# Mutating an antibody against a cofactor biosynthesis domain

An N-terminal methionine, flexible and hydrophobic, lies among the helices, strands and loops that this antibody Fv faces. The target is a dinitrogenase iron-molybdenum cofactor biosynthesis domain-containing protein from Nautiliaceae. Every structure and binding outcome here is computed, not measured.

Target sequence: MKTILLVKDGELADYPADILVDGEVRKSYNLEFECEKTGAEMVVGRSMPSMMIKKLRDNGIIFVKLNSIDELEGLEIDVNLPDEFRNKRGWKCGKKGF

Starting antibody: VH: QVQLQQSGADLVRPGASVKLSCTASGFTVSKRYMHWVKQRPEQGLEWIGRIHPKKGDIKYAPKFQDKATLTADTSSNTAYLQLSSLTSEDTAVYYCGRSSFFDSWGQGTTLTVSS VL: DIVMTQSQKLMSTSVGDRVSITCKASQIVKFYLAWYQQKPGQSPKPLIYLAYLQHTGVPDRFTGSGSGTDFTLTINNVQSDDLADYFCLQTYSDPYTFGAGTKLELK

Folding the sequences together gives this model.
């Protein structure tokens, strides 16, 4: 399923933040509209206000809280990470955390 | 309050076509993926496909590729499942659902294909 | 196609028990696994999505767990209202595929 990551400075971020979707980082002014436009059904980030989490769920969109992009590999989330995120990390051999 | 209201039970002849409807309230159908599922007692639940009307993104399970057609009508906020060349194997309950999470299901439409 | 196997077709239990319903995928589905409850004559009701997350309004006694290919729905302190069919769904790879279900009944 299509996934949006909340990102800042090459890492997962708190809402509000820039978004990573379809391999590209860009500014977001309205996360619900970004989900509509991209077809995203999941948003991943460090935190989001409970009212925003509820608003997304009311629209069929799930928020997943992760502390870092390293946890993506452990959960085997299939996202198109830009090379700058991958090269900076050197990450490959992790097993899942929680 | 999200609700999916499906069309009523239908009785059709083999070889005909049928168009089942799923009308949403509480959200806009064209802005989300809508899914269809077939349920039979002995074969269980089978995913038919999904449609995102605004993106124009449509996907079918291989076994339904030549059987099913998914459409949507923005003005009536309704998703449709069309089934062609009906046989007794198409006798089932059909559900619509919202998103890959199926966080909302329609009440089901019973289709009976009988000679 | 990814085959979802629920090896227990029928499980007998008593009110107050702890029950574990299993689902095994023929290939890795990561965390893209959901659980649904269905009672006769009703549409399915969501319980758990993304292997672990409870749907809104689902009692805390319903929990999901698992990794890779092996997933479990656990019902703690079974209530009479929990007697139903339970099935899993993988949404990792097209076509989406369902388990055949596990019926939970009273001893």
């Amino acid at each position: 399923m299509k996934t949006i990551l909340l990102v800042k400075d090459g890492e997962l971020a708190d809402y509000p933040a820039d978004i990573l979707v379809d391999g590209e980082v860009r500014k977001s002014y309205n996360l619900e509209f970004e989900c509509e436009k991209t077809g995203a059904e999941m948003v991943v980030g460090r935190s989001m206000p409970s009212m925003m989490i509820k608003k997304l769920r009311d629209n069929g969109i799930i928020f997943v809280k992760l502390n870092s992009i390293d946890e993506l590999e452990g959960l085997e989330i299939d996202v198109n990470l830009p090379d700058e995120f991958r090269n900076k990390r050197g990450w490959k051999c992790g097993k899942k955390g929680f | 309050q999200v609700q999916l209201q499906q069309s009523g039970a239908d009785l059709v002849r083999p070889g005909a076509s049928v168009k089942l409807s799923c009308t949403a309230s509480g959200f806009t159908v064209s802005k989300r993926y809508m899914h269809w599922v077939k349920q039979r007692p002995e074969q269980g639940l089978e995913w038919i496909g999904r449609i995102h009307p605004k993106k124009g993104d449509i996907k079918y399970a291989p076994k339904f590729q030549d059987k099913a057609t998914l459409t949507a009508d923005t003005s009536s906020n309704t998703a449709y499942l069309q089934l062609s060349s009906l046989t007794s194997e198409d006798t089932a309950v059909y559900y619509c659902g919202r998103s890959s999470f199926f966080d909302s299901w329609g009440q089901g439409t019973t289709l009976t294909v009988s000679s | 196609d990814i085959v979802m196997t629920q090896s227990q077709k029928l499980m007998s239990t008593s009110v107050g028990d702890r029950v574990s319903i299993t689902c095994k995928a023929s290939q890795i589905v990561k965390f893209y696994l959901a659980w649904y409850q269905q009672k006769p004559g009703q549409s399915p009701k969501p319980l758990i999505y993304l292997a672990y997350l409870q749907h809104t309004g689902v009692p805390d006694r319903f929990t999901g767990s698992g990794s890779g290919t092996d997933f479990t729905l656990t019902i703690n302190n079974v209530q009479s209202d929990d007697l139903a069919d339970y099935f899993c769904l993988q949404t990792y790879s097209d076509p989406y595929t369902f388990g055949a279900g596990t019926k939970l009944e009273l001893k």

Numbering is sequential along each chain, not by an antibody scheme. Each variant is compared with the parent sequence, the best design so far.

1. Heavy-chain R98 in CDR-H3 hydrogen-bonds to the target's D58 backbone and rests against its N59; light-chain Y52 grazes target K96. With R to S at position 98 and Y to W at position 52, does the binder become less sticky?

Prediction: Yes, less sticky. S98 has no steady contact, and W52 only brushes target L75. Despite new heavy-chain contacts with target D58 and G60, losing arginine's reach may hurt, though neither mutation is isolated.

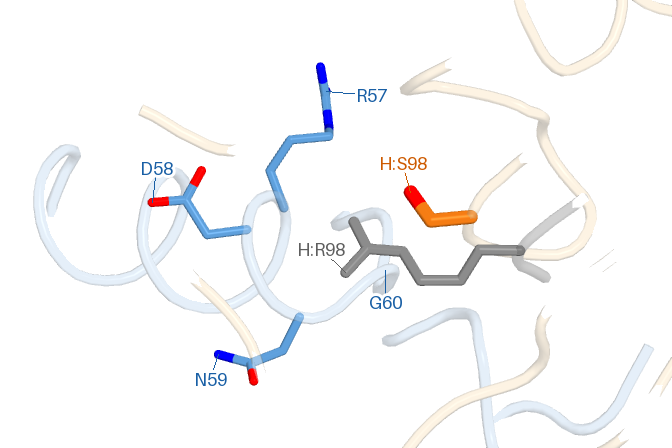
Heavy-chain R to S at position 98 near target D58 and N59, with the old side chain gray, the new orange and target residues blue. Dashes in these pictures mark polar contacts in a single prediction; the discussion ignores those that don't recur across predictions.

2. Light-chain Y32 in CDR-L1 lies against target M1. Would you expect Y to M at position 32 to loosen the binder's hold?

Prediction: Yes, it loosens. M32 finds no lasting partner, and packing elsewhere against target E36 and M42 disappears. A flexible side chain probably cannot reproduce tyrosine's particular fit.

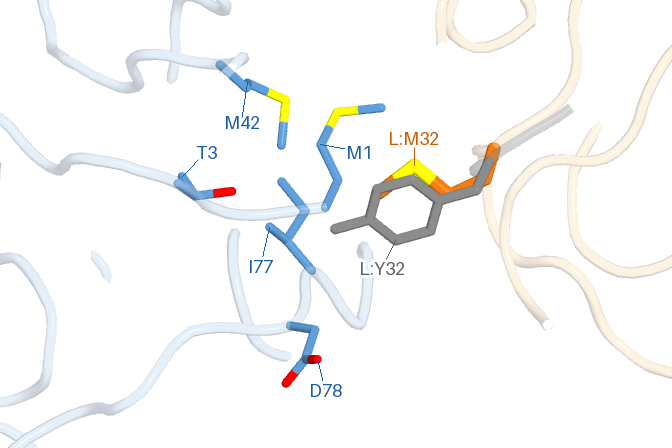
Light-chain Y to M at position 32 near target M1 and M42.

3. Light-chain F31 in CDR-L1 meets the target's hydrophobic M42, L75 and I77. If we change F to L at position 31, does the binder hold on any differently?

Prediction: Yes, it holds on better, and this becomes the parent sequence. L31 contacts target L75 and E76, and light-chain K30 gains packing against target D78, although light-chain Y49 loses its hydrogen bond to target R57. The smaller leucine may let the loop settle more comfortably.

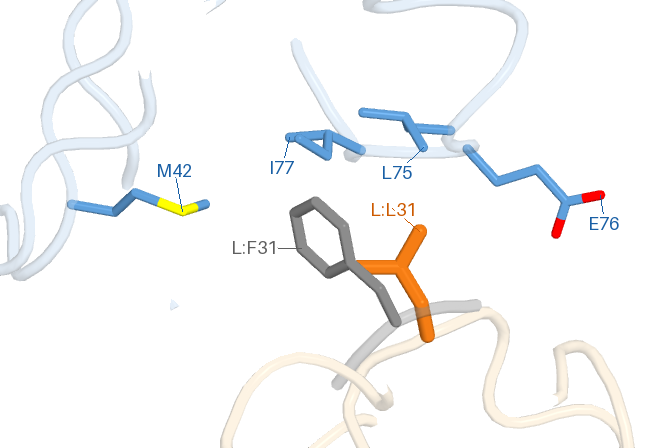
Light-chain F to L at position 31 near target M42, L75, E76 and I77.

4. Light-chain Y32 now touches target M1 and hydrogen-bonds to the target's D78 backbone; light-chain framework Y49 leans on target I62. Do Y to H at position 32 and Y to W at position 49 make binding less effective?

Prediction: Yes, far less effective. W49 still meets I62, but H32 scarcely reaches M1 and lacks the hydrogen bond. That implicates histidine, though tryptophan's bulk may contribute.

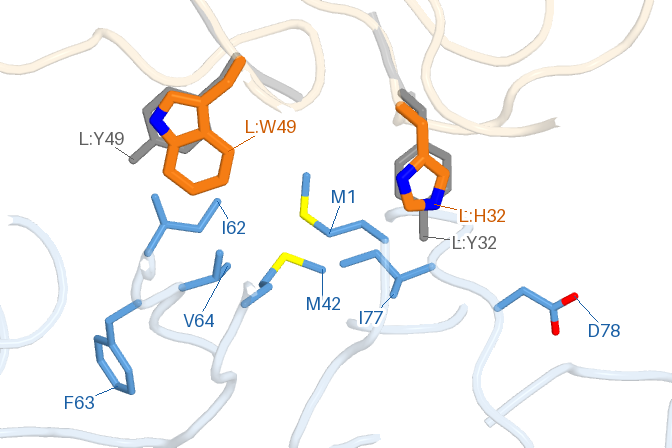
Light-chain Y to H at position 32 and Y to W at position 49 near target M1, I62 and D78.

5. Heavy-chain R32 in CDR-H1 lies along target N59 and hydrogen-bonds to its backbone. Does R to S at position 32 give a better binder than the parent sequence?

Prediction: No, a much poorer one. The variant cannot be placed reliably on the target, so its contacts are unknown. Serine may be too small to support this part of the interface.

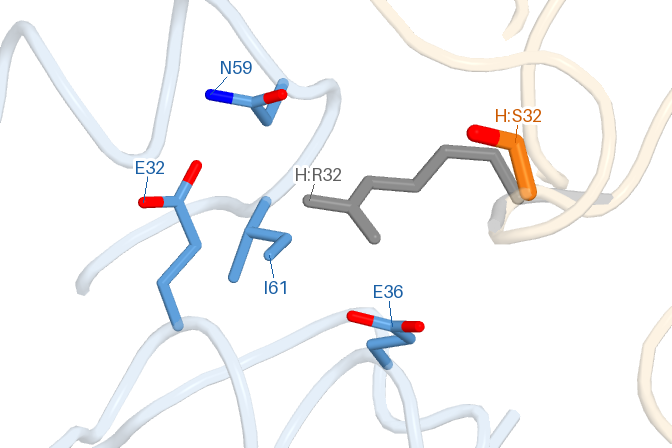
Heavy-chain R to S at position 32, overlaid on the parent's pose, near target E32 and N59.

6. Heavy-chain F101 in CDR-H3 nestles among target M1, E41 and I62. How would you characterise the impact of F to A at position 101 on the bound state?

Prediction: It is greatly destabilised. A101 only skims M1 and I62, and light-chain K30 loses packing against target D78. A methyl group probably leaves empty the space that the ring fills.

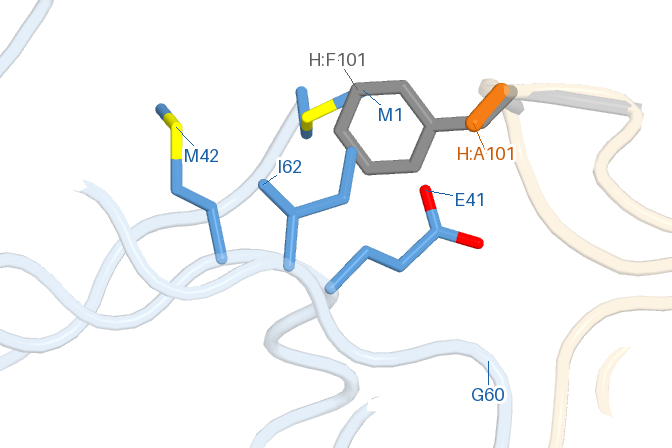
Heavy-chain F to A at position 101 near target M1, E41 and I62.

7. Heavy-chain F101 contacts target M1, E41 and I62, while light-chain L50 in CDR-L2 grazes target M42 and V64. With F to I at position 101 and L to G at position 50, does the binder become less sticky?

Prediction: Yes, much less sticky. No dependable bound arrangement emerges. Branched isoleucine may replace a flat ring poorly, and glycine may slacken CDR-L2, but their effects cannot be separated.

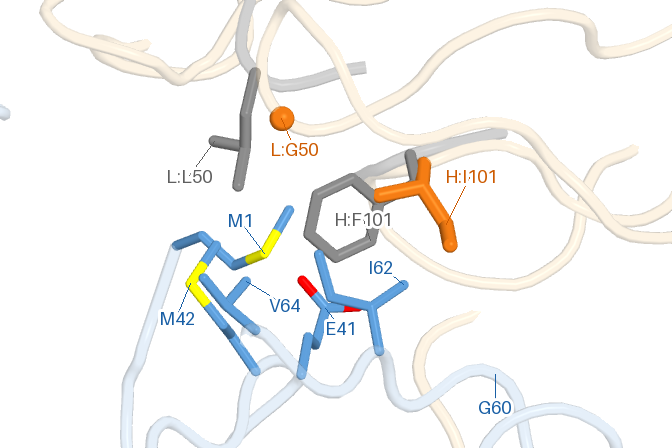
Heavy-chain F to I at position 101 and light-chain L to G at position 50 near target M1, M42 and I62.

8. Heavy-chain S100 hydrogen-bonds to target E41 through backbone and side chain, and neighbouring F101 touches target M1, E41 and I62. Would you expect S to G at position 100 and F to G at position 101 to loosen the hold?

Prediction: Yes, it loosens sharply. The binder's placement becomes uncertain. The glycines remove both hydroxyl and ring, and probably make CDR-H3 more mobile.

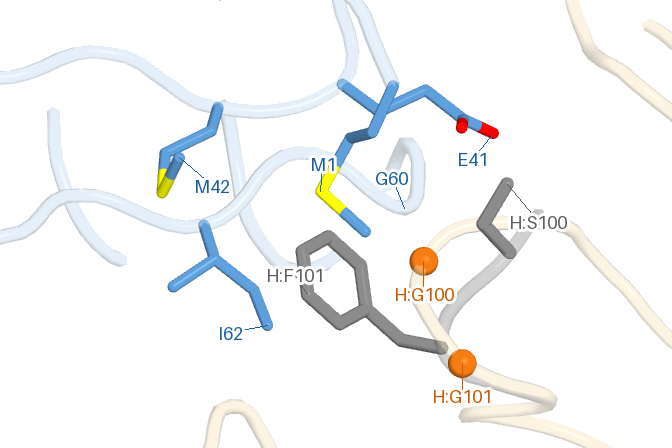
Heavy-chain S to G at position 100 and F to G at position 101, overlaid on the parent's pose, near target E41 and I62.

9. Heavy-chain S100 bonds to target E41; light-chain K30 touches target E76 and forms a salt bridge with target D78. If we change S to M at position 100 and K to R at position 30, does the hold differ?

Prediction: Yes, the binder loses much of its hold. There is no trustworthy complex to inspect. Arginine keeps the charge, so methionine, larger and lacking serine's hydroxyl, is the likelier but unproven cause.

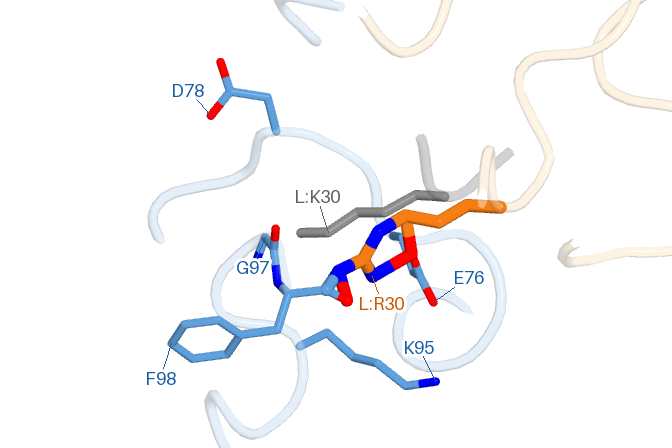
Light-chain K to R at position 30 near target E76 and D78.

10. Heavy-chain R32 contacts target N59, and heavy-chain K54 in CDR-H2 forms a salt bridge with target E36. Do R to L at position 32 and K to H at position 54 render the binder less effective?

Prediction: No, more effective, and both mutations join the parent sequence. H54 lies against E36 and hydrogen-bonds to it, while L32 just brushes N59. Some packing elsewhere against target N59 and D78 is lost. Histidine may suit the glutamate's position, and leucine may supply bulk that serine lacks, but neither earns the credit alone.

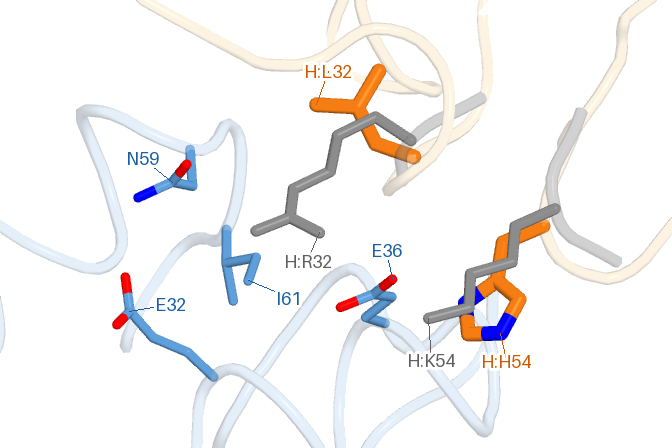
Heavy-chain R to L at position 32 and K to H at position 54 near target E36 and N59.

11. Heavy-chain S100 still hydrogen-bonds to target E41. Is the variant with S to Y at position 100 a better binder than the parent sequence?

Prediction: No, a far poorer one. It has no convincing position on the target. Tyrosine retains a hydroxyl, but its ring probably carries that group too far out and crowds the site.

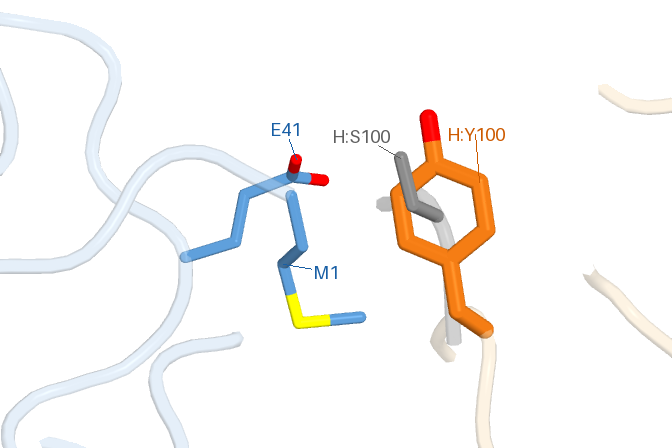
Heavy-chain S to Y at position 100 near target M1 and E41.

12. Heavy-chain D103 in CDR-H3 lightly touches target R57 and G60. What does D to E at position 103 do to the bound state?

Prediction: It is destabilised. E103 makes the same faint contacts, so they do not explain the result.

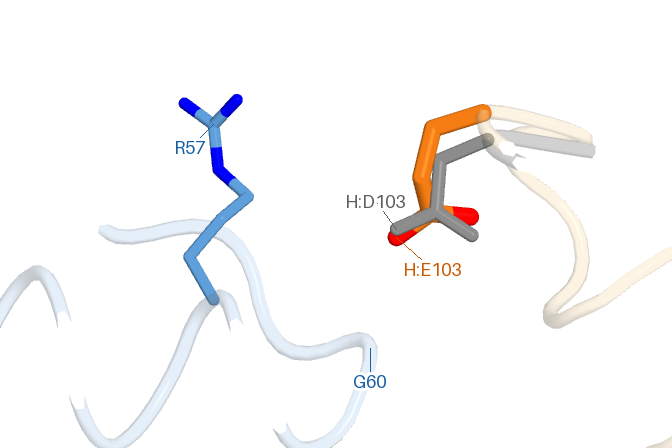
Heavy-chain D to E at position 103 near target R57 and G60.

13. Heavy-chain K55 in CDR-H2 rests on target T38 and hydrogen-bonds to its backbone, close to the like-charged target K2. With K to D at position 55, does the binder become less sticky?

Prediction: Yes, far less sticky. D55 only skims target E36 through G39, and heavy-chain H54 loses packing against E36. Aspartate is short and cannot donate a side-chain hydrogen bond to a backbone carbonyl, which probably outweighs any relief from repulsion.

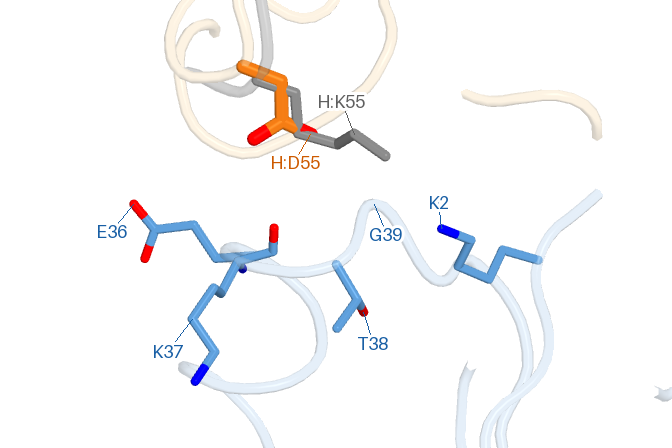
Heavy-chain K to D at position 55 near target K2, E36 and T38.

14. Light-chain Y49 sits against I62 on a target strand. Would you expect Y to S at position 49 to loosen the hold?

Prediction: No, the hold is about the same, and the parent sequence stays. S49 makes no steady contact and light-chain L31 loses packing against target L75, while heavy-chain R98 regains target N59. The ring's contribution may be small or offset.

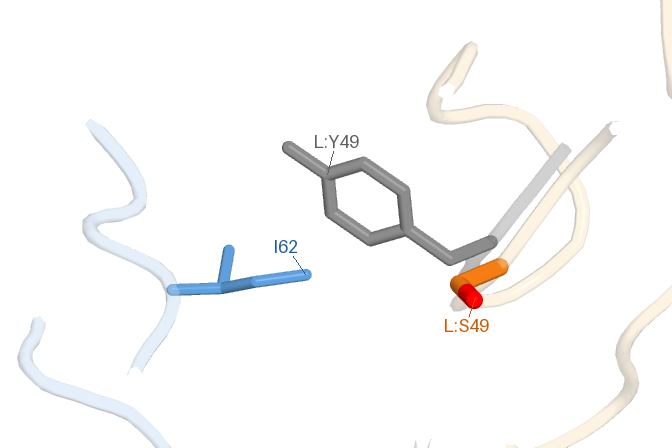
Light-chain Y to S at position 49 near target I62.

15. Light-chain Y32 meets target M1 and bonds to the target's D78 backbone. If we change Y to F at position 32, does the binder hold on any differently?

Prediction: Yes, its hold weakens. F32 touches target M1 and E76 but lacks the hydrogen bond. Since only the hydroxyl is removed, that bond probably matters.

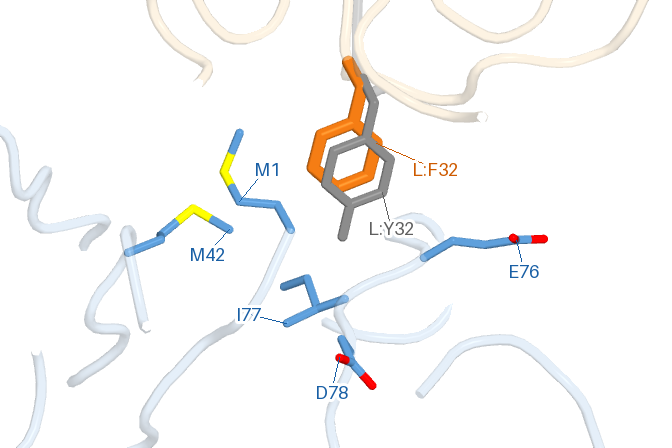
Light-chain Y to F at position 32 near target M1, E76 and D78.

16. Light-chain K30 touches target E76 and pairs with the charge of target D78; light-chain Y52 in CDR-L2 has no steady partner. Do K to N at position 30 and Y to F at position 52 make binding less effective?

Prediction: Yes, less effective. N30 rests against E76 and hydrogen-bonds to its backbone, while F52 grazes target L75. The lost salt bridge is a plausible cause, though the mutations are not separated.

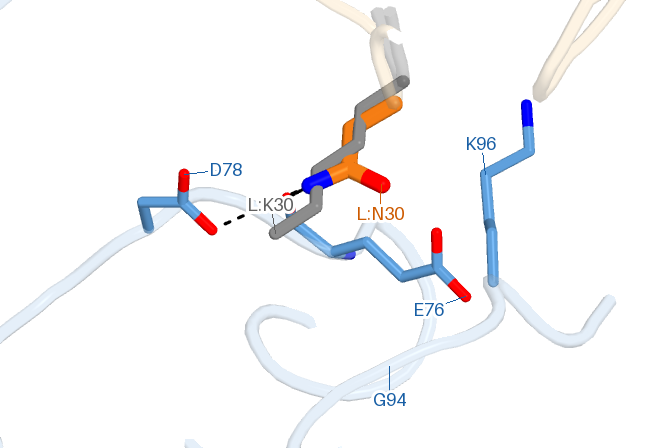
Light-chain K to N at position 30 near target E76 and D78.

The best design overall is variant 10, predicted to bind far better than the start, with a confidently modelled interface. It carries light-chain F to L at position 31, and heavy-chain R to L at position 32 and K to H at position 54.

Final antibody: VH: QVQLQQSGADLVRPGASVKLSCTASGFTVSKLYMHWVKQRPEQGLEWIGRIHPHKGDIKYAPKFQDKATLTADTSSNTAYLQLSSLTSEDTAVYYCGRSSFFDSWGQGTTLTVSS VL: DIVMTQSQKLMSTSVGDRVSITCKASQIVKLYLAWYQQKPGQSPKPLIYLAYLQHTGVPDRFTGSGSGTDFTLTINNVQSDDLADYFCLQTYSDPYTFGAGTKLELK

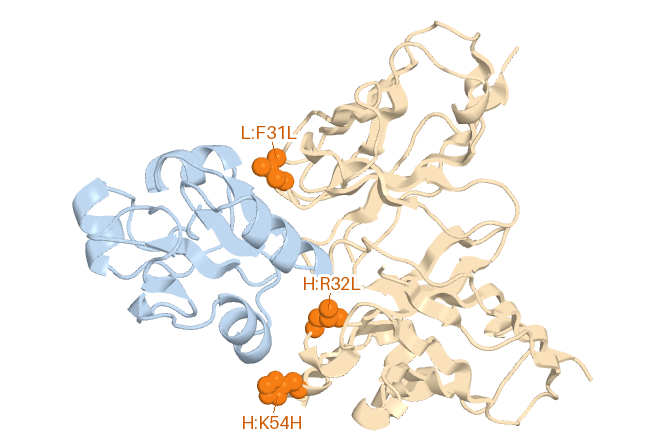
The final complex, with the target pale blue, the binder pale orange and the mutated side chains as orange spheres.

In CDR-H3, the predictions favor a small hydrogen-bonding serine at heavy-chain 100 facing target E41, and phenylalanine at 101 against target M1 and I62. Along the target's E36 to T38 helix, they favor heavy-chain H54, tested only together with heavy-chain L32, and a long hydrogen-bond donor, lysine, at heavy-chain 55. Near target L75 to D78, they favor leucine at light-chain 31 and tyrosine, hydroxyl included, at light-chain 32. Light-chain K30 and heavy-chain R98 seem worth keeping, on evidence from paired mutations, while light-chain 49 tolerates serine. On the heavy chain, the predictions argue against bulk at 100, very small side chains at 32 or 101, aspartate at 55 and a longer acid at 103.